# Substitutions in an antibody Fv directed at an XRE family regulator

A tyrosine on one of the target's helices stands out at this binding site, where both chains of an antibody Fv meet its ring. The target is an XRE family transcriptional regulator from Bacillaceae, and the sequence shown may be one domain of it. All structures and outcomes here are predictions from a model, and none has been checked in the laboratory.

Target sequence: MRELNLDDLLELADEEDKLLNKKLKISKIIYETMKERNLSMKKVADQIEGIGSANISRIVHGENYKINALLKVLELLDLELEVVSKKVEK

Starting design: VH: EVQLVESGGGLVQPGGSLRLSCAASEFSLRLYDMSWVRQAPGKGLEWVSVIDTEGNTAYADSVKGRFTISRDNSKNTLYLQMNSLRAEDTGVYYCARVWFGTLMYWGQGTLVTVSS VL: DIQMTQSPSSLSASVGDRVTITCQASQDIGTDLNWYQQKPGKAPKLLIFDYENLQTGVPSRFSASGSGTDFTFTISSLQPEDIATYYCHQHYTVHTTFGQGTRLEIK

In silico complex, binder last:
Amino acid sequence: MRELNLDDLLELADEEDKLLNKKLKISKIIYETMKERNLSMKKVADQIEGIGSANISRIVHGENYKINALLKVLELLDLELEVVSKKVEK
Amino acid sequence: EVQLVESGGGLVQPGGSLRLSCAASEFSLRLYDMSWVRQAPGKGLEWVSVIDTEGNTAYADSVKGRFTISRDNSKNTLYLQMNSLRAEDTGVYYCARVWFGTLMYWGQGTLVTVSS
Amino acid sequence: DIQMTQSPSSLSASVGDRVTITCQASQDIGTDLNWYQQKPGKAPKLLIFDYENLQTGVPSRFSASGSGTDFTFTISSLQPEDIATYYCHQHYTVHTTFGQGTRLEIK
Repeated sequence: MRELNLDDLLELADEEDKLLNKKLKISKIIYETMKERNLSMKKVADQIEGIGSANISRIVHGENYKINALLKVLELLDLELEVVSKKVEK
Repeated sequence: EVQLVESGGGLVQPGGSLRLSCAASEFSLRLYDMSWVRQAPGKGLEWVSVIDTEGNTAYADSVKGRFTISRDNSKNTLYLQMNSLRAEDTGVYYCARVWFGTLMYWGQGTLVTVSS
Repeated sequence: DIQMTQSPSSLSASVGDRVTITCQASQDIGTDLNWYQQKPGKAPKLLIFDYENLQTGVPSRFSASGSGTDFTFTISSLQPEDIATYYCHQHYTVHTTFGQGTRLEIK
């Protein structure tokens, strides 16, 4: 059994920052698109069946949300999600 | 829970200097824009400064050239260096975590008194 | 800088009353307006951001509306714990500004 030490704890914290940073980048695009269209969280939620303002809030703030909720919001905002392979460097 | 704790306030004479600190916990300060806001006794809120995630800064005209906002991501701490202090700088200084211009989370503040 | 003017500067109301506070910007700020609550001796707390979005954990009796230059903030049924000063806040420009505050008291 491996015990957690200081280095392991620092690495776990760094990974959570990387995950949050990726979610915050998605949140930025969604927020900016909503602002451009003068859409509040309620107005977005009202246009998507099964999605409440709490779901929109979680997405905008980089909290935990379901991928289906994100995809529905992206569709409403005419945004597209693209997954690309990471390139090998050097 | 997100916490911001300001420190470094105190009594100082006009023309003096102080350095305020804002220790962040439960989040990584490097991921957010951070701001300072002050409040003179019995008065309203006044924005002081902001630093973005890339290190760009902005200042209220009343403090520009005298105050410097900075952060040390390794210590998870925001700073406000205040030079050439004036009586009108007296107030409670809050740090805040920013989300697209919105001051989402606030510290409890530290009092700065500039008096002869 | 953009000047923010709140009305009224203070008011007194009874528990259960509907309370309305207004905020006027000196220029069009779109929807870049927030509302903060500051209880005596405490730091401000965000209630509503970008004109009508209720922050997580804020009771539904709080609401707001408006756009451009004229904004309103409403407490549908005043509670004893709502004694505070309320501030509007524009963030349309980097040089962000606050209203002068509205002090709310319970009769």

Binder residues are marked HC (heavy chain) or LC (light chain), and unmarked residues belong to the target. Numbering is sequential along each chain and follows no antibody scheme.

In the starting design, the tyrosine, Y31, touches HC F100 and forms a hydrogen bond with LC D50. CDR-H1 lies along the helical stretch from D14 to L24, while CDR-H3 reaches L24, K28, V60 and H61. The light chain pairs acidic residues with K35 and covers the region around S40, M41 and K43. Each candidate is made from the best design so far and compared with it.

## LC Y51H

LC Y51, in CDR-L2, forms a hydrogen bond with K43. Replacing it with histidine is computed to be neutral, and the starting design is retained. The shorter side chain makes no lasting contact with the target. The bond to K43 therefore seems to contribute little, perhaps because water readily satisfies a flexible lysine.

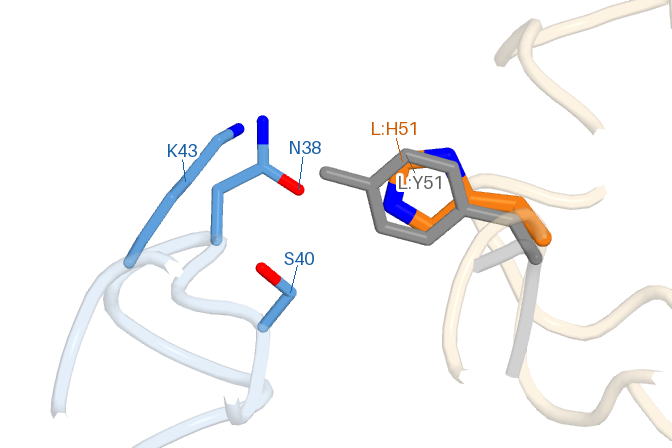
LC Y51H is shown near N38, S40 and K43, with the old side chain in gray, the new one in orange and target residues in blue. In every panel, a dashed line is a polar contact in that particular model; the text follows the consensus of the predictions, so the two can differ.

## HC W99V + LC N53V

HC W99, in CDR-H3, rests against L24 and V60 and forms a hydrogen bond with the V60 backbone. LC N53, in CDR-L2, lies against S40 and M41 and bonds to the M41 backbone. Changing both to valine is computed to be strongly unfavorable.

No reliable binding arrangement emerges. Valine has no hydrogen-bonding group in its side chain and offers far less surface than tryptophan, so the candidate may lose an anchor on each chain. The share due to either substitution is unknown.

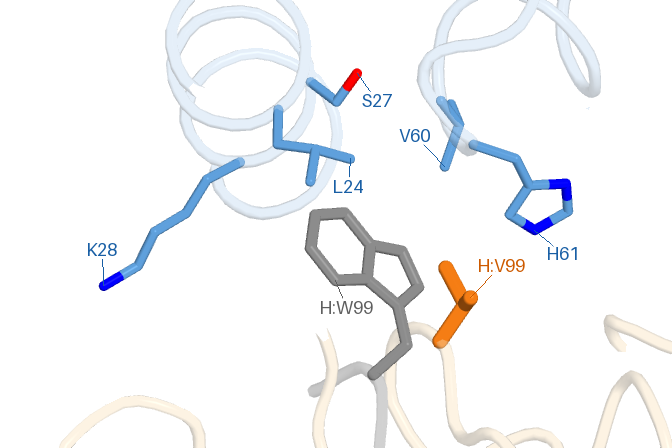
HC W99V is shown with L24, S27, K28, V60 and H61.

## HC Y32D

This candidate places aspartate at HC Y32, a CDR-H1 residue that lies against L24. The computed effect is negligible, and the substitution is not carried forward.

HC D32 has no persistent target contact, and the interface shifts elsewhere. LC F49 and LC N53 gain contacts with Y31, while HC L31 leaves D17, HC W99 loses its bond to the V60 backbone and LC T31 loses its bond to K35. These gains and losses may roughly cancel.

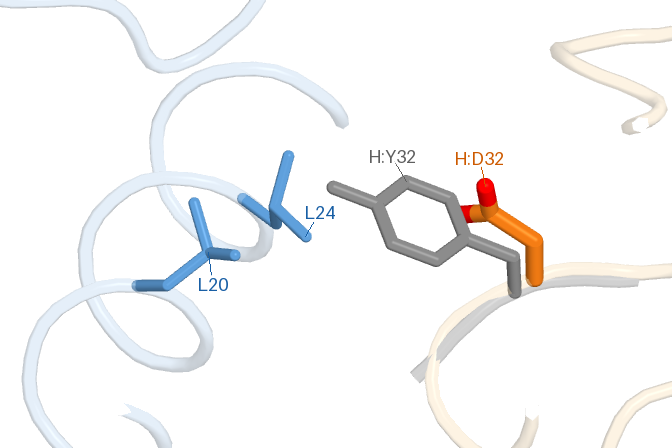
HC Y32D is shown beside L20 and L24.

## HC Y32D + LC F49S

Here the aspartate again replaces HC Y32, the neighbor of L24, and serine replaces LC F49, a framework residue that touches M41 and H61. Together they are computed to be highly unfavorable, and the model cannot place the Fv with confidence.

Because HC Y32D alone is neutral, the penalty probably comes from LC F49S or from the combination. A small, polar serine is unlikely to cover the methionine and histidine as a phenyl ring does.

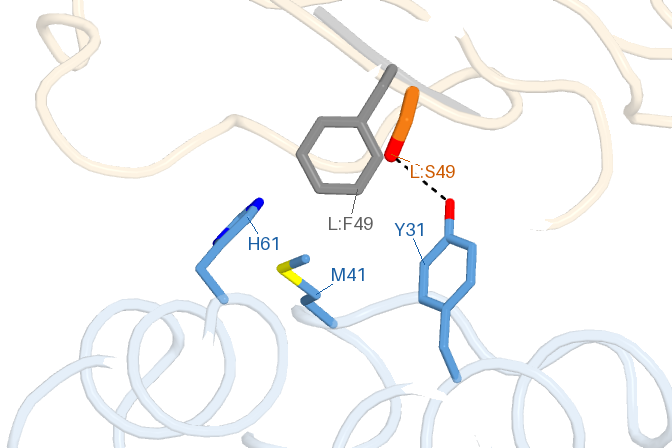
LC F49S is shown with Y31, M41 and H61.

## HC L31M

HC L31, in CDR-H1, sits against D17, L20 and N21. Methionine at this position is computed to make no appreciable difference, so leucine stays. The new side chain keeps L20 and N21 but lets go of D17. Both residues are nonpolar and similar in size, which may be enough for this patch of helix.

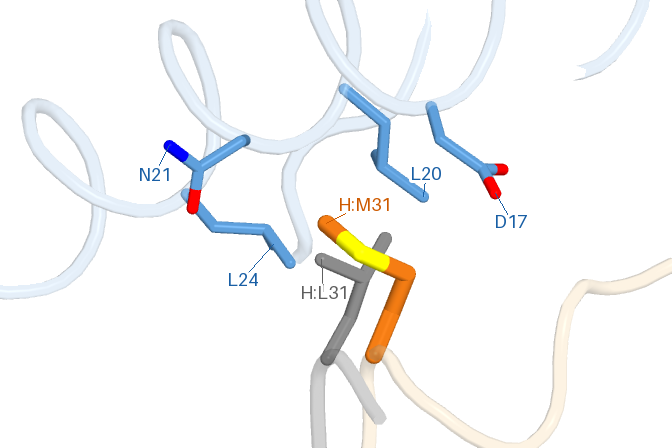
HC L31M is shown against D17, L20, N21 and L24.

## HC S28L

The hydroxyl of HC S28, also in CDR-H1, forms a hydrogen bond with D17. Substituting leucine is computed to be unfavorable. The predicted complex is too uncertain for new contacts to be assigned. A likely cost is the exchange of a hydrogen-bond donor for a larger, nonpolar group beside a carboxylate.

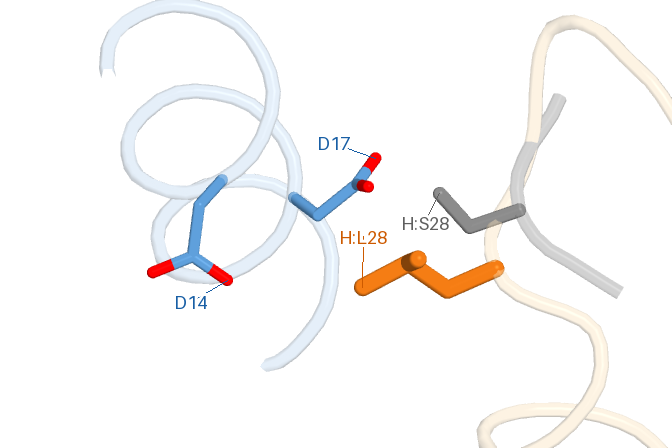
HC S28L is shown near D14 and D17.

## LC H91L

LC H91, in CDR-L3, only grazes Y31. The change to leucine is computed to be unfavorable and is discarded.

LC L91 makes no regular contact with the target. LC F49 gains a contact with Y31, and LC T31 loses its bond to K35. These small shifts do not clearly explain the result, although the histidine may help support the neighboring loops.

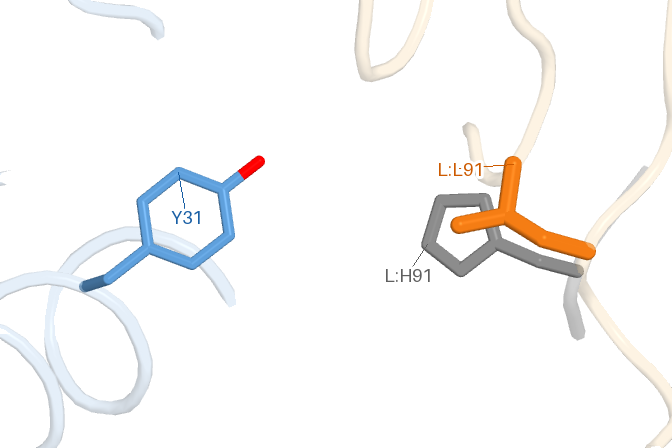
LC H91L is shown next to Y31.

## LC G30R

LC G30, in CDR-L1, has no stable contact with the target. Arginine in its place is computed to be favorable, and this candidate becomes the best design so far.

LC R30 does not engage the target consistently either, so the contacts give no explanation. Replacing glycine may restrict the loop, which also carries the K35 partner LC D32, but this remains conjecture.

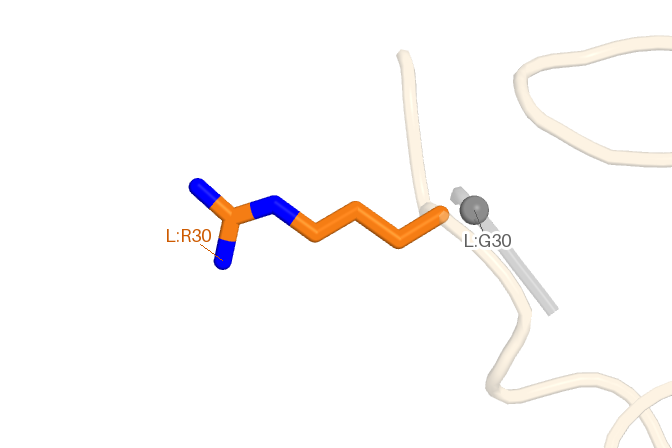
LC G30R is shown with no target residue close enough to be drawn.

## HC F100L + LC Y51F

In the design carrying LC G30R, HC F100 of CDR-H3 lies against K28, Y31 and E32, and LC Y51 bonds to K43. The change to leucine and phenylalanine, respectively, is computed to be favorable. Both substitutions are carried forward.

HC L100 keeps K28 and Y31 but no longer reaches E32. LC F51, lacking the hydroxyl, gives up K43 and settles against S40, while LC E52 loses its contacts with S40 and its salt bridge to K43. Leucine may fit well between the tyrosine ring and the aliphatic part of K28, but neither substitution can be credited alone. As with LC Y51H, the bond from this position to K43 appears dispensable.

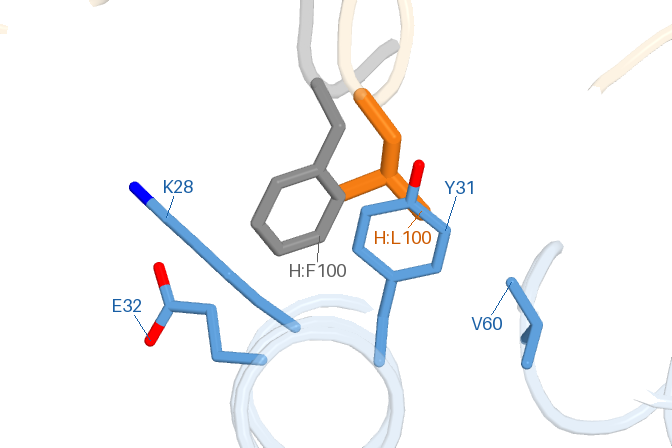
HC F100L is shown with K28, Y31, E32 and V60.

## HC Y32I + HC L100I

Isoleucine replaces both HC Y32, which touches L24, and HC L100, which touches K28 and Y31. This pair is computed to be unfavorable and is not adopted.

HC I32 only brushes L24, whereas HC I100 keeps both partners. HC W99 gains S27 and K28 but loses its contact with H61 and its bond to the V60 backbone. LC F49 gains Y31, and the bond from LC T31 to K35 disappears. The β-branched side chains may nudge the tryptophan out of place, though the same backbone bond is lost without penalty in HC Y32D.

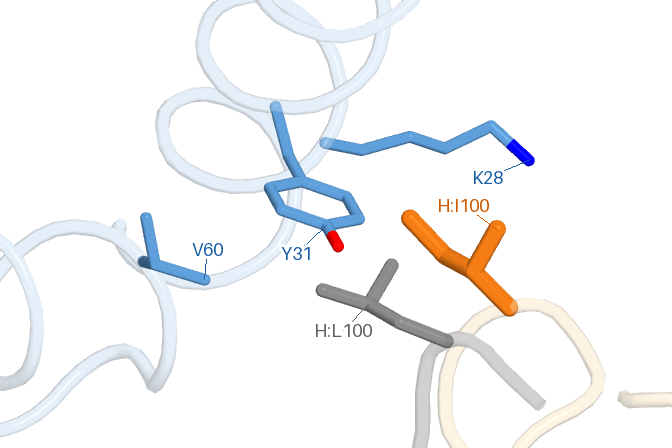
HC L100I is shown with K28, Y31 and V60.

## HC M104F

HC M104, in CDR-H3, rests against H61. Introducing phenylalanine is computed to be favorable, and the candidate takes over as the best design so far.

HC F104 keeps the contact with H61, while HC W99 and LC F49 withdraw from that residue. LC F49 now touches Y31, LC E52 regains S40, and LC T31 loses its bond to K35. A flat, rigid ring plausibly complements the histidine better than flexible methionine does, and the adjustments around it may also contribute.

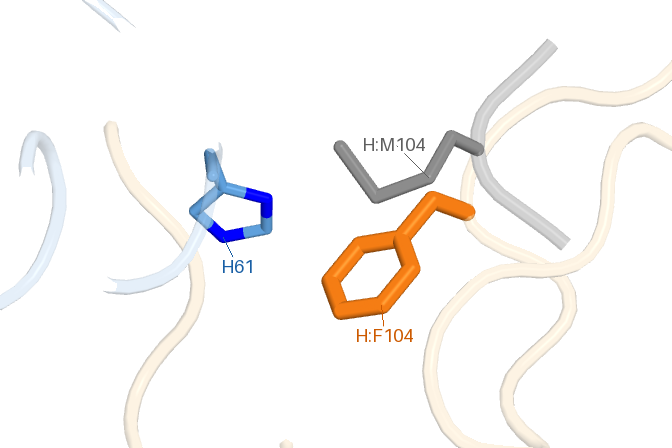
HC M104F is shown beside H61.

## HC Y32L

HC Y32 still lies against L24, and this candidate changes it to leucine alone. The substitution is computed to be unfavorable, so tyrosine remains.

HC L32 makes only marginal contact with L24, much as isoleucine does. Weaker contact cannot be the whole explanation, because aspartate loses it without penalty in the starting design. The effect may depend on the surrounding residues or on how each side chain shapes the loop.

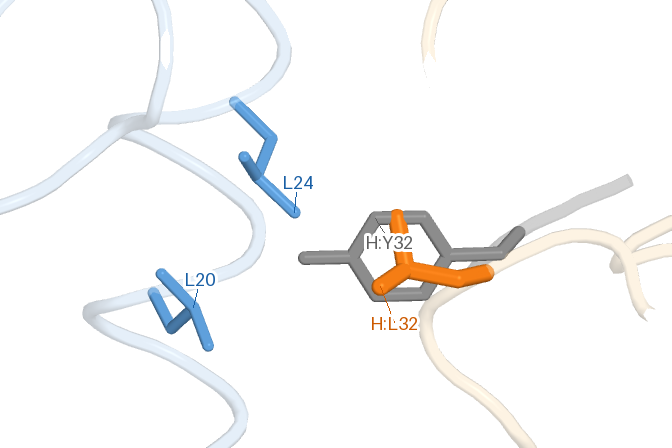
HC Y32L is shown near L20 and L24.

## HC S28D + HC Y32E

This candidate puts acidic residues at HC S28, which bonds to D17, and HC Y32, which touches L24. The result is computed to be markedly unfavorable, with no dependable placement of the Fv.

The added negative charge on CDR-H1 probably repels D14 and D17. HC D28 is a natural suspect, since it replaces a donor to D17 with a like charge, but neither substitution is examined alone.

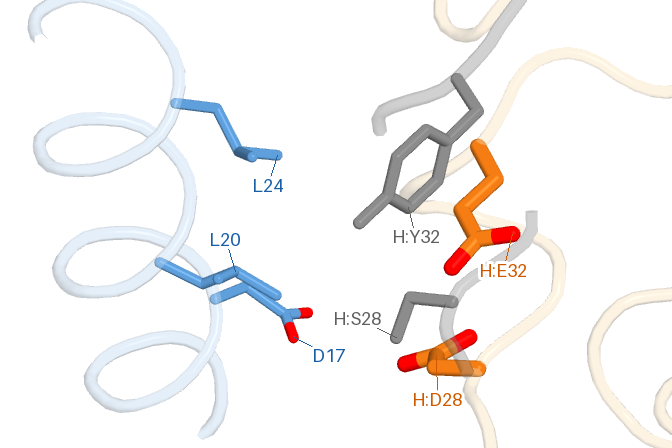
HC S28D + HC Y32E is shown with D17, L20 and L24.

## LC D32E

LC D32, in CDR-L1, forms a salt bridge with K35. Lengthening it to glutamate is computed to be essentially neutral, and aspartate is kept. LC E32 preserves the salt bridge and also lies against the lysine. The long, mobile side chain of K35 can apparently accommodate a carboxylate at either distance.

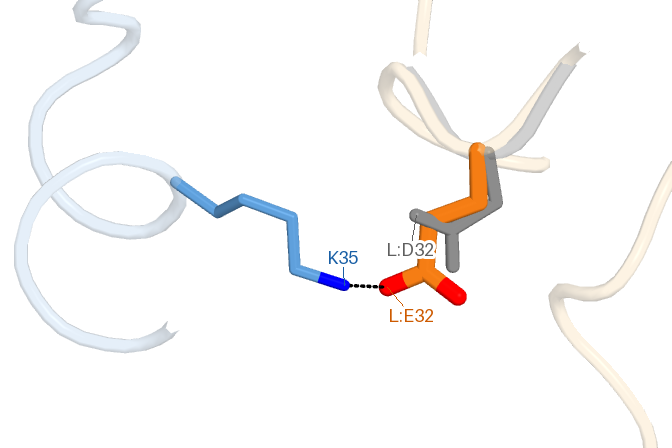
LC D32E is shown with K35.

## HC S28G + LC D32T

Glycine replaces HC S28, the hydrogen-bond partner of D17, and threonine replaces LC D32, a salt-bridge partner of K35. The combination is computed to be unfavorable and is set aside.

HC G28 has no sustained target contact, and LC T32 scarcely reaches K35. Each chain thus loses a polar interaction with a charged residue, and either loss or both could account for the decline.

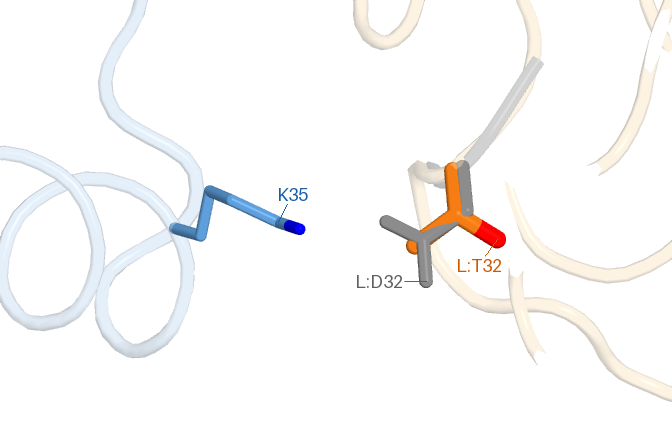
LC D32T is shown near K35.

## The resulting design

The best design overall carries HC F100L + HC M104F + LC G30R + LC Y51F. It is computed to be far more favorable than the starting design, and its interface is predicted with confidence.

Final design: VH: EVQLVESGGGLVQPGGSLRLSCAASEFSLRLYDMSWVRQAPGKGLEWVSVIDTEGNTAYADSVKGRFTISRDNSKNTLYLQMNSLRAEDTGVYYCARVWLGTLFYWGQGTLVTVSS VL: DIQMTQSPSSLSASVGDRVTITCQASQDIRTDLNWYQQKPGKAPKLLIFDFENLQTGVPSRFSASGSGTDFTFTISSLQPEDIATYYCHQHYTVHTTFGQGTRLEIK

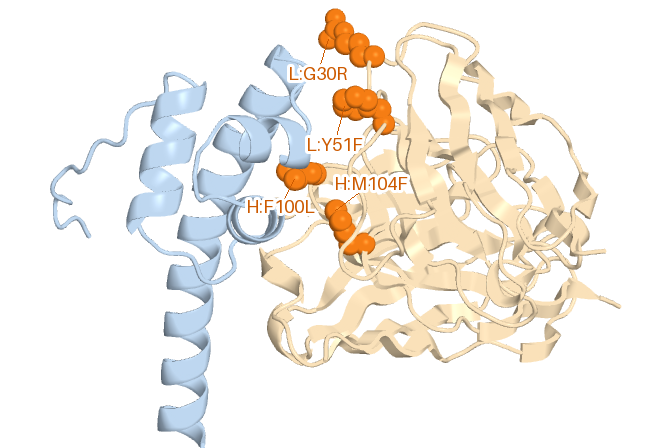
The whole final complex is shown with the target in pale blue, the binder in pale orange and the side chains that differ from the start as orange spheres.

## What the predictions favor at this site

Around Y31, the predictions favor nonpolar contact from HC L100 and LC F49, with hydrogen bonds from LC D50 and LC N53. An aromatic ring at HC 104 is preferred to methionine against H61. HC W99 and LC N53 combine close contact with bonds to the backbone of V60 and M41, respectively. Candidates that replace both, or that shrink LC F49 alongside HC Y32D, fare very poorly.

The charged patches call for complementary partners. D14 and D17 are met by HC R30, and D17 also by the small donor HC S28, which no candidate replaces without a decline. K35 is met by LC D50 and by LC 32, where aspartate and glutamate serve about equally. LC E52 engages S40 and K43, whereas LC 51 appears not to need a bond to K43. Either leucine or methionine suits HC 31 against L20 and N21.

The predictions also favor arginine over glycine at LC 30 and histidine over leucine at LC 91, although these positions have little or no direct contact with the target. They argue against leucine at HC 28, aliphatic replacements for HC Y32, and a pair of added acidic residues in CDR-H1 near D17.